Scientist: The target is 2-hydroxychromene-2-carboxylate isomerase from unclassified Anderseniella.
Target sequence: MTSSELEFWFDFASPYAYVSAGRLEDWMNSAGINVRWMPFLLGPVFQKHGWSTSPFNLYPLKGRYMWRDVERLCKRHNLDFNPPDEFPQHVLLATRVAMVGRDEDWLPAFCGRVFHKEFGLGQDISGKQTVLDVLEGLVDNPASWVKHAVTANNKKALVERGVEAEQKGIFGAPTFITPDGELFWGDDRLEQAIEWVMRRR
Starting nanobody, the first template: EVQLVESGGGLVQAGGSLRLSCAASGSTEPPLFKRWYRQAPGKQRELVASISFSGRTYYVDSVKGRFTISRDNAENTLYLQMNSLKPEDTAVYYCWDNYNLGSRSNYWGQGTQVTVSS

Predicted complex (target, then binder):
């Protein structure tokens, strides 16, 4: 439907998705590219591949490297970096709100604020109050949006988003999918995804 | 095994200063994050300040401008300079080291008491 947009597939539990989320606006403005924010959950993807937890936790040396890498990226892009003392966070409610708001103008601001509270300020984003606080000032009735986020229809929509991710070959976050279907995995591929879109305008 | 030992706590009058230290042993590499937490009587433990491997700092609003966190990666030591102390800063102060976020590579000190008299 909106095939002219770069799709940004993200899971709120992903530190690399935080880096991308925090720097996408600059690219949107400078390159004139529309971005569609695609919330999904990596948990089911990890289970399908036989993983019991995040790659950050499965391989201690690689996990330590990845956290240093995220810190360097945050410094490079002038992003705050004070992650919470528990990882991964329970992101289900925040993701459901992003899903129910998937077609709303406030979605990028909501996602950016959730990511910032989580990885920039080290706050627990698993609770209803944090999500309500983020929605305050973005929408007229935060409680109503949270109520709609937990309806059976929206829960089903999020499950279907996970099926869509699988069908598109998504195996991690962030993932960028161009209007012509090219898949770029990782924050370090954001510029390449943008170049791909620009060359094919 | 990583062990953390806090020192430098004590009794101080309001407006005074203290410098906390936390020495770590049992690790061959510095942690990714070092933090100070505090717990006042009857309250939950709360974050006070955090410092990353590269020296980036974070402070809660109630201590911003009064407290300074620092670390020495070569000595695996954490510091907290506390100036302009207030009675509400009275708490047990804990250091915390993390070597991989989200894993059980979190280590806590036993705490040092800071008491600020009015």
The structures and outcomes discussed here are all computed; no experiment has checked any of these effects.

Scientist: The first candidate carries S52N in CDR2 plus W96T and S103Q in CDR3. How does it fare?

Colleague: It is a predicted loss, so the template stays as it is. There, Ser52 hydrogen-bonds to the target's Glu71, Trp96 lies against Asp85, and Ser103 makes only marginal contact with Asn57. The model settles on no reliable pose for the candidate, so its new contacts are unknown. Threonine is much smaller than tryptophan, which may cost contact at Asp85, but the three mutations can't be separated.

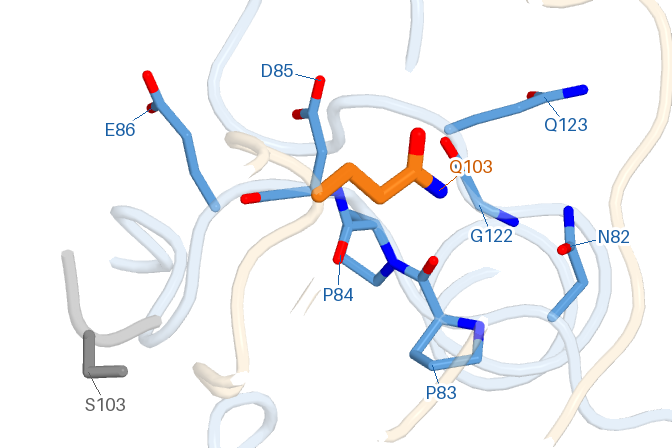
Close-up of S103Q laid onto the earlier design's pose, with the old side chain in gray, the new one in orange and target residues Asn82, Pro83, Pro84, Asp85, Glu86, Gly122 and Gln123 in blue. The close-ups each come from a single predicted structure, whose polar contacts are dashed; the description keeps to bonds found in a majority of the models.

Scientist: Next is a single mutation in CDR1, F33I. What happens to the template?

Colleague: Predicted affinity falls, and Phe33 stays. In the template its ring sits against the target's Phe81 and Pro83, a greasy patch. Isoleucine is also hydrophobic but has no aromatic ring, so it probably covers that patch less well. The candidate's own pose is too uncertain to show what replaces the contact.

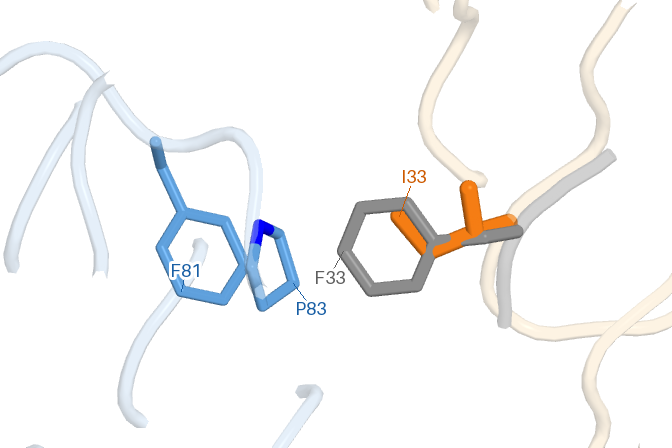
Close-up of F33I with target residues Phe81 and Pro83.

Scientist: And S54L and Y58G in CDR2, together with N100L in CDR3?

Colleague: Another predicted loss; none of the three is carried forward. Ser54 hydrogen-bonds to Glu71, and Tyr58 rests on Asn82 and Leu121. Asn100 hydrogen-bonds to Trp67 and to the backbone of Phe56, and also touches Gly63. Leucine's side chain can't hydrogen-bond and glycine has no side chain, so several of these contacts are likely lost. No dependable pose emerges, and the share of each mutation is unknown.

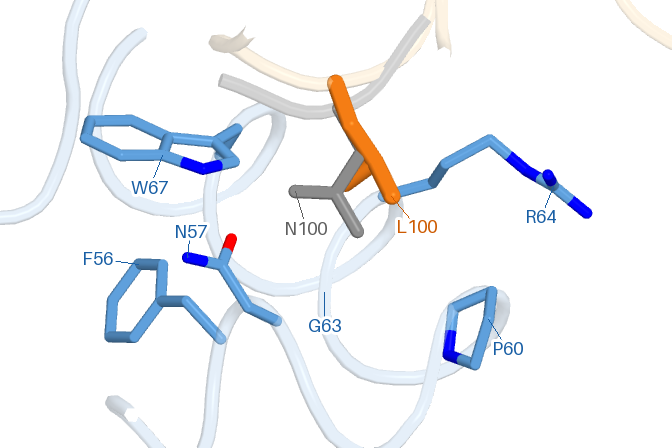
Close-up of N100L with target residues Phe56, Asn57, Pro60, Gly63, Arg64 and Trp67.

Scientist: Back to CDR3 with W96L and S103Q. Does this pair do any better?

Colleague: No, predicted affinity falls here too, and the template is unchanged. Trp96 is the residue with a real contact to lose, against Asp85; Ser103 barely reaches Asn57. Leucine offers a smaller surface than tryptophan, a plausible reason for the drop. With the pose unresolved and two mutations made at once, that remains a guess.

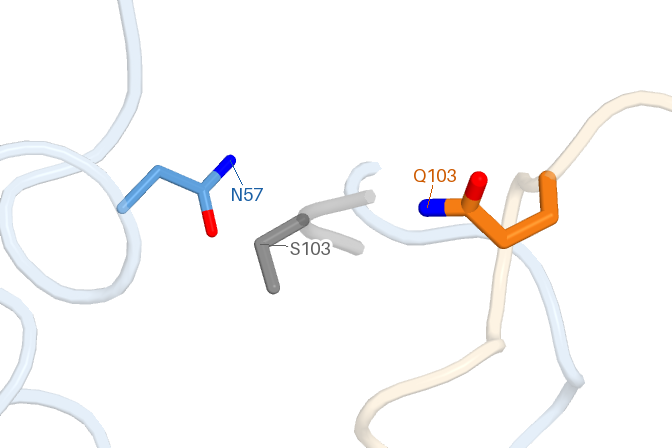
Close-up of S103Q laid onto the earlier design's pose, with target residue Asn57.

Scientist: What about F33W in CDR1, Y58D in CDR2 and Y99F in CDR3?

Colleague: The prediction is a loss, so all three are dropped. Phe33 contacts Phe81 and Pro83, Tyr58 covers Asn82 and Leu121, and Tyr99 has only a slight contact with Arg64. Y58D swaps a large aromatic ring for a small charged group beside Leu121, which may hurt. The model gives no trustworthy pose, and nothing isolates that mutation from the other two.

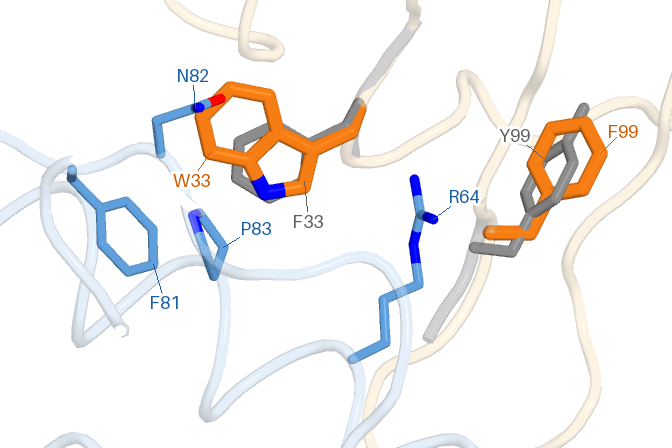
Close-up of F33W and Y99F laid onto the earlier design's pose, with target residues Arg64, Phe81, Asn82 and Pro83.

Scientist: Now L32Y in CDR1 with R56N in CDR2. Where does that pair land?

Colleague: It brings a predicted gain, and both mutations enter the template. Leu32 lay against Arg64, Trp67 and Arg68; Tyr32 keeps the last two, leaves Arg64, and both touches and hydrogen-bonds to Glu71. Arg56 had bonded to the backbone of Leu79, whereas Asn56 bonds to Glu71. Two polar side chains meeting an acidic residue may explain the gain, although Ser50 loses its hydrogen bond to Asn82 and Phe53 its contact with Arg68.

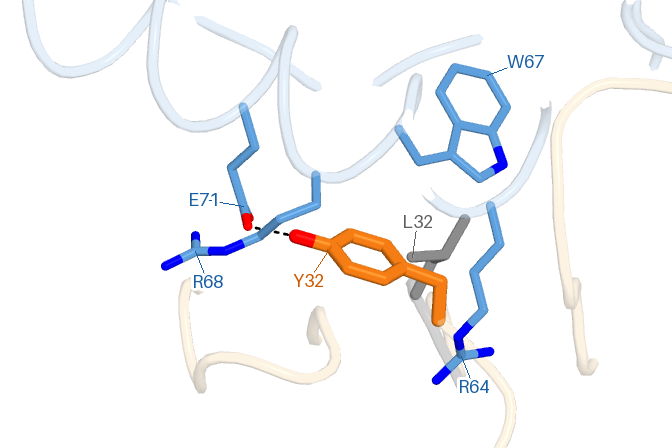
Close-up of L32Y with target residues Arg64, Trp67, Arg68 and Glu71.

Scientist: From that new template, consider Y32L and F33L in CDR1 with S54L in CDR2. Position 32 would return to leucine.

Colleague: Predicted affinity rises again, and all three join the template. Leu32 gives up the hydrogen bond to Glu71 but still touches Trp67, Arg68 and Glu71, and adds Phe81. Leu33 keeps only Pro83 of its predecessor's contacts. Leu54 lies along Glu71, Arg72 and Lys75, while its backbone hydrogen-bonds to Glu71 and Lys75. The whole pose shifts, and Asn56 loses its contacts with Glu71. Added hydrophobic surface at position 54 may help, but the credit can't be divided.

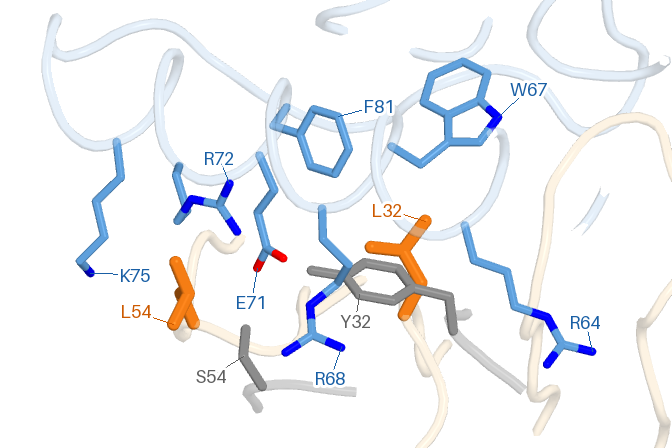
Close-up of Y32L and S54L with target residues Arg64, Trp67, Arg68, Glu71, Arg72, Lys75 and Phe81.

Scientist: What do L54R in CDR2 and L101Y plus G102S in CDR3 do to this template?

Colleague: They cause a large predicted loss, and the template holds. Leu54 has the contacts just described, Leu101 lies against Trp67 and Pro83, and Gly102 grazes Asn57 and Phe87. Arginine at 54 would bring positive charge close to Arg72 and Lys75, so repulsion is a reasonable suspicion. The pose is unresolved, and the CDR3 mutations may contribute as well.

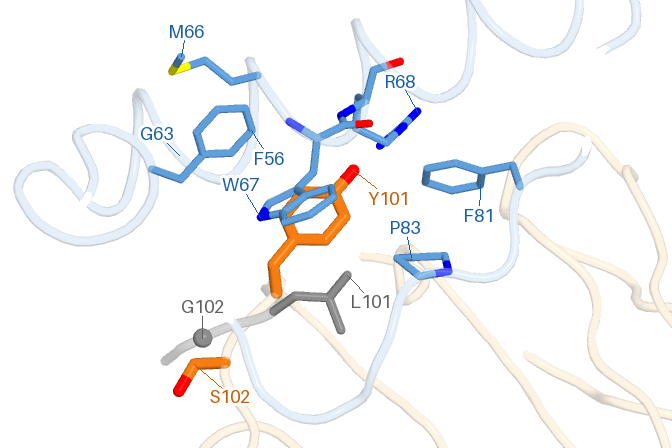
Close-up of L101Y and G102S laid onto the earlier design's pose, with target residues Phe56, Gly63, Met66, Trp67, Arg68, Phe81 and Pro83.

Scientist: F53I is a lone mutation in CDR2. Is it tolerated?

Colleague: Not according to the model: it is a predicted loss, and Phe53 stays. Yet Ile53 keeps both of the old contacts, against Arg68 and through a backbone hydrogen bond to Glu71. Elsewhere, Leu32 loses Phe81 and the binder's Arg104 loses a salt bridge with Glu86, while Glu29, Pro30 and Leu32 gain contacts with Arg64. This mixed picture doesn't clearly account for the drop.

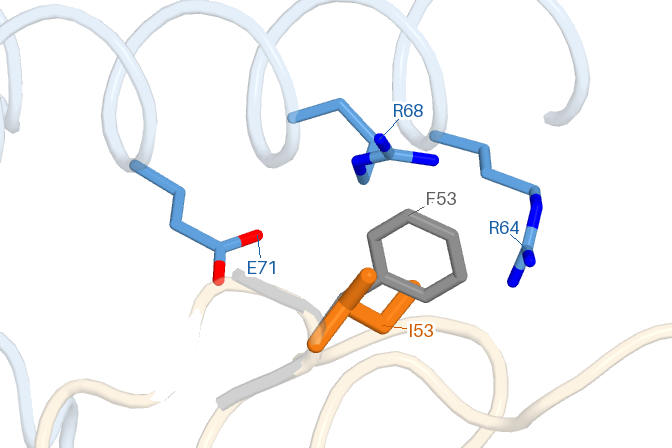
Close-up of F53I with target residues Arg64, Arg68 and Glu71.

Scientist: How about R35W in CDR1 with S52N in CDR2?

Colleague: Predicted affinity falls sharply, so neither is kept. Arg35 hydrogen-bonds to Asn82 and to the backbone of Pro83, and forms a salt bridge with Asp85. Ser52 hydrogen-bonds to Glu71 and touches Phe81. Tryptophan has no positive charge to pair with Asp85, probably a serious cost. The candidate's pose is unclear, though, and S52N may add to the damage.

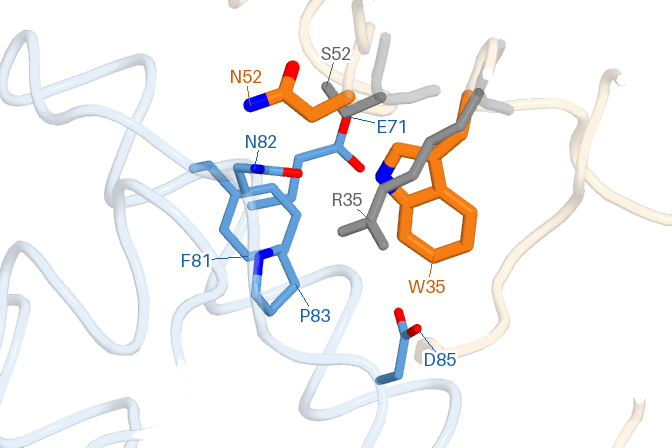
Close-up of S52N and R35W laid onto the earlier design's pose, with target residues Glu71, Phe81, Asn82, Pro83 and Asp85.

Scientist: N56I changes only one CDR2 residue. What does the model say?

Colleague: A large predicted gain, and Ile56 becomes part of the template. Asn56 had been touching just Phe81. Ile56 keeps that contact and adds Cys74 and Lys75, at the cost of Leu54's contact with Lys75. A hydrophobic side chain probably suits Phe81 and Cys74 better than a polar amide does. Since this mutation is alone, the gain belongs to it, at least in this template.

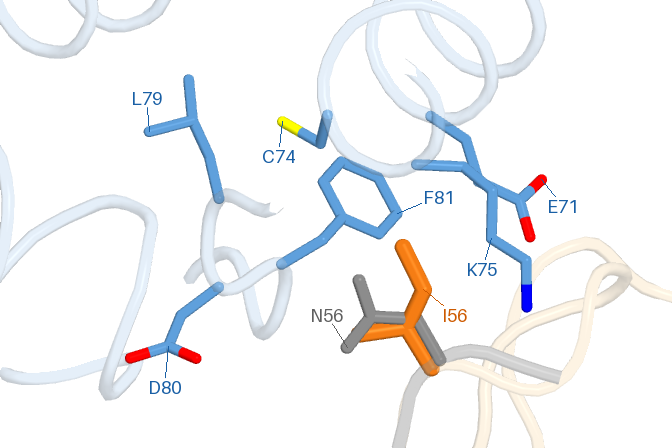
Close-up of N56I with target residues Glu71, Cys74, Lys75, Leu79, Asp80 and Phe81.

Scientist: With Ile56 in place, what follows from R35S in CDR1, F53P in CDR2 and N100I in CDR3?

Colleague: A large predicted loss; the template doesn't move. Arg35 still binds Asn82, Pro83 and Asp85, Phe53 still meets Arg68 and Glu71, and Asn100 now hydrogen-bonds to the backbone of Pro60 and touches Arg64. Serine can't form Arg35's salt bridge, and proline lacks the backbone N-H of other residues. Either could matter, but the pose is unreliable and the mutations come as a set.

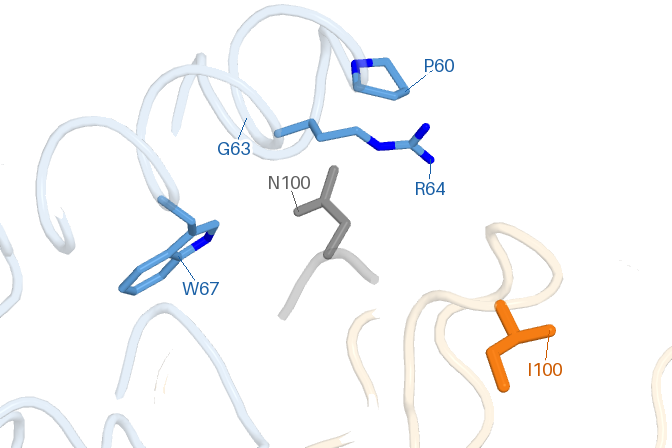
Close-up of N100I laid onto the earlier design's pose, with target residues Pro60, Gly63, Arg64 and Trp67.

Scientist: Then S50H and Y58E in CDR2, with L101F in CDR3?

Colleague: Predicted affinity drops far below the template's, so all three are left out. Ser50 hydrogen-bonds to Asn82, Tyr58 lies on Asn82 and Leu121, and Leu101 touches Trp67, Pro83 and Asp85. Glutamate would put a charge where Tyr58 meets Leu121, a likely mismatch. No pose is firm enough to test that, or to single out one mutation.

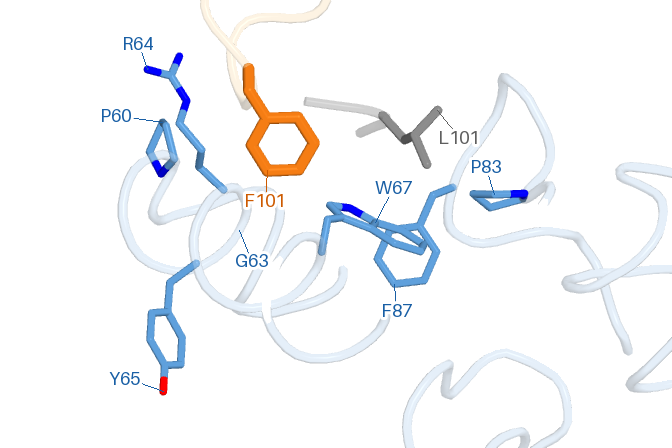
Close-up of L101F laid onto the earlier design's pose, with target residues Pro60, Gly63, Arg64, Tyr65, Trp67, Pro83 and Phe87.

Scientist: G102R puts a long, charged side chain in CDR3. Does it find a partner?

Colleague: It does, yet the outcome is a predicted loss and Gly102 remains. The glycine only skims Asn57, Trp67 and Phe87. Arg102 lies against Asn57 and hydrogen-bonds to its backbone, but Asn100 loses its hydrogen bond to the backbone of Pro60. Perhaps the bulkier residue disturbs its neighbor, so that the new contact doesn't repay the old one.

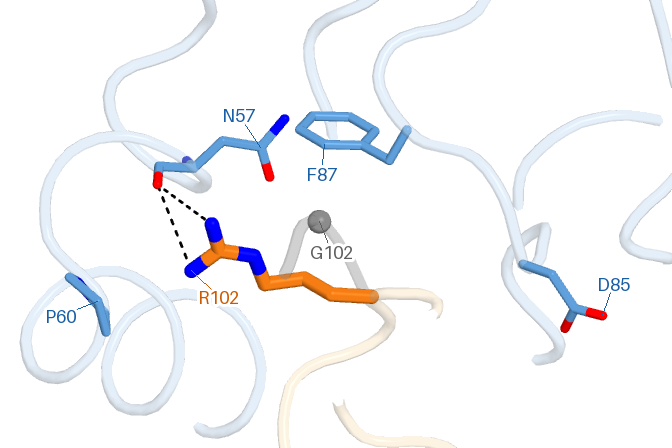
Close-up of G102R with target residues Asn57, Pro60, Asp85 and Phe87.

Scientist: W96L appeared earlier alongside S103Q. What happens when it is made alone, in the current template?

Colleague: The predicted loss is large, and Trp96 stays. Here the effect belongs to W96L itself. Trp96 sits against Asp85, and leucine, smaller and without an aromatic ring, probably can't fill the same space. The model offers no confident view of where Leu96 ends up.

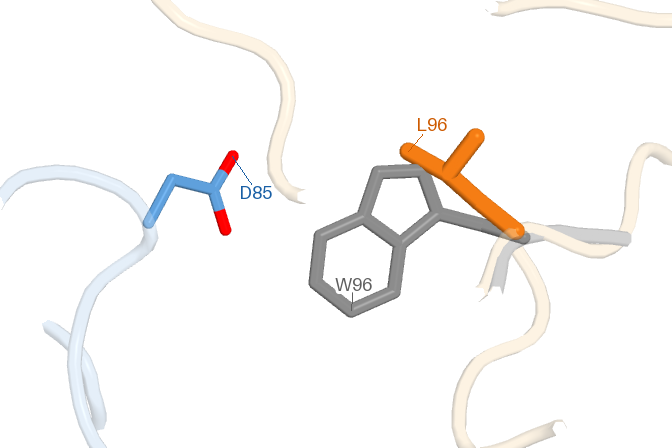
Close-up of W96L laid onto the earlier design's pose, with target residue Asp85.

Scientist: What about E29R in CDR1 with L54F in CDR2?

Colleague: That pair also gives a large predicted loss, and the template is retained. Glu29 forms a salt bridge with Arg64, while Leu54 touches Glu71 and Arg72 and hydrogen-bonds through its backbone to Glu71 and Lys75. E29R sets positive against positive, so repulsion from Arg64 is a likely factor. How much L54F adds is unknown, as the pose is unresolved.

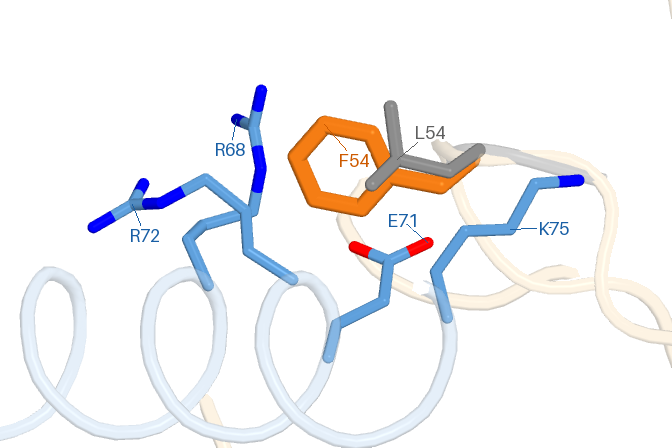
Close-up of L54F laid onto the earlier design's pose, with target residues Arg68, Glu71, Arg72 and Lys75.

Scientist: And F53L in CDR2 with N100Y and G102T in CDR3?

Colleague: Predicted affinity is essentially unchanged, so the template stands. Leu53 keeps Phe53's contacts with Arg68 and Glu71. Tyr100 touches Pro60 and Arg64 but loses the hydrogen bond to Pro60's backbone, and Thr102 only brushes Asn57. Contacts with Arg64 increase elsewhere, while Leu32 loses Phe81 and Leu33 loses Pro83. Gains and losses may roughly cancel.

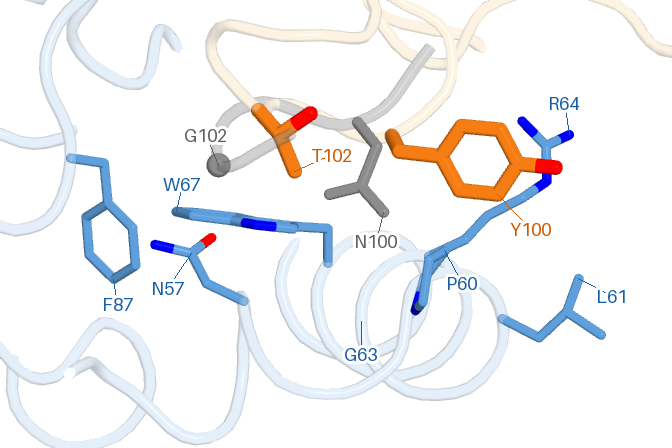
Close-up of N100Y and G102T with target residues Asn57, Pro60, Leu61, Gly63, Arg64, Trp67 and Phe87.

Scientist: So which design stands as the overall best?

Colleague: The template that gained N56I. Relative to the start it carries F33L, S54L and R56I, with position 32 back at leucine. It is a large predicted gain over the starting design, with a confidently modelled interface.
Final design: EVQLVESGGGLVQAGGSLRLSCAASGSTEPPLLKRWYRQAPGKQRELVASISFLGITYYVDSVKGRFTISRDNAENTLYLQMNSLKPEDTAVYYCWDNYNLGSRSNYWGQGTQVTVSS

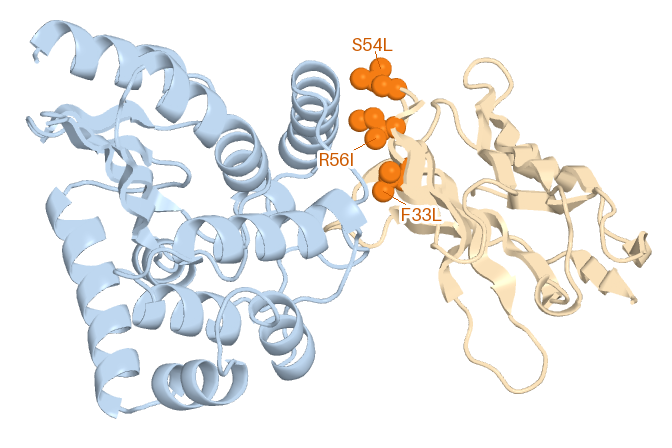
The whole final complex, with the target in pale blue, the binder in pale orange and the side chains that differ from the start as orange spheres.

Scientist: What does this target seem to want from a binder?

Colleague: The predictions favor a hydrophobic CDR2 edge. Isoleucine at 56, against Cys74, Lys75 and Phe81, has the clearest support. Leucine at 54 sits in the best design, while arginine and phenylalanine there appear only in losing combinations. In CDR1, leucine at 32 and 33 works in the final setting, though Phe33 did better than isoleucine in the original one.

Scientist: Which positions look best left alone?

Colleague: Trp96 above all: it calls for a large aromatic side chain beside Asp85, and leucine alone is costly. Charge matching also seems to matter, with an acid at 29 facing Arg64 and a base at 35 facing Asp85, although both were changed only in combinations. The same doubt covers Tyr58, where glycine, aspartate and glutamate all fall in losing sets, and the small, polar Ser50 and Ser52. Leu101, too, was replaced only within losing sets.

Scientist: And the remaining contacts?

Colleague: Phe53 is favored over isoleucine, while leucine passes in a neutral combination. Asn100 can reach the backbone of Pro60; tyrosine is tolerated in that same combination, but leucine and isoleucine sit in losing ones. At 102, glycine is favored over arginine. Overall, the predictions advise against positive charge near Arg64, Arg72 and Lys75, against shrinking Trp96, and against judging a mutation by one new hydrogen bond.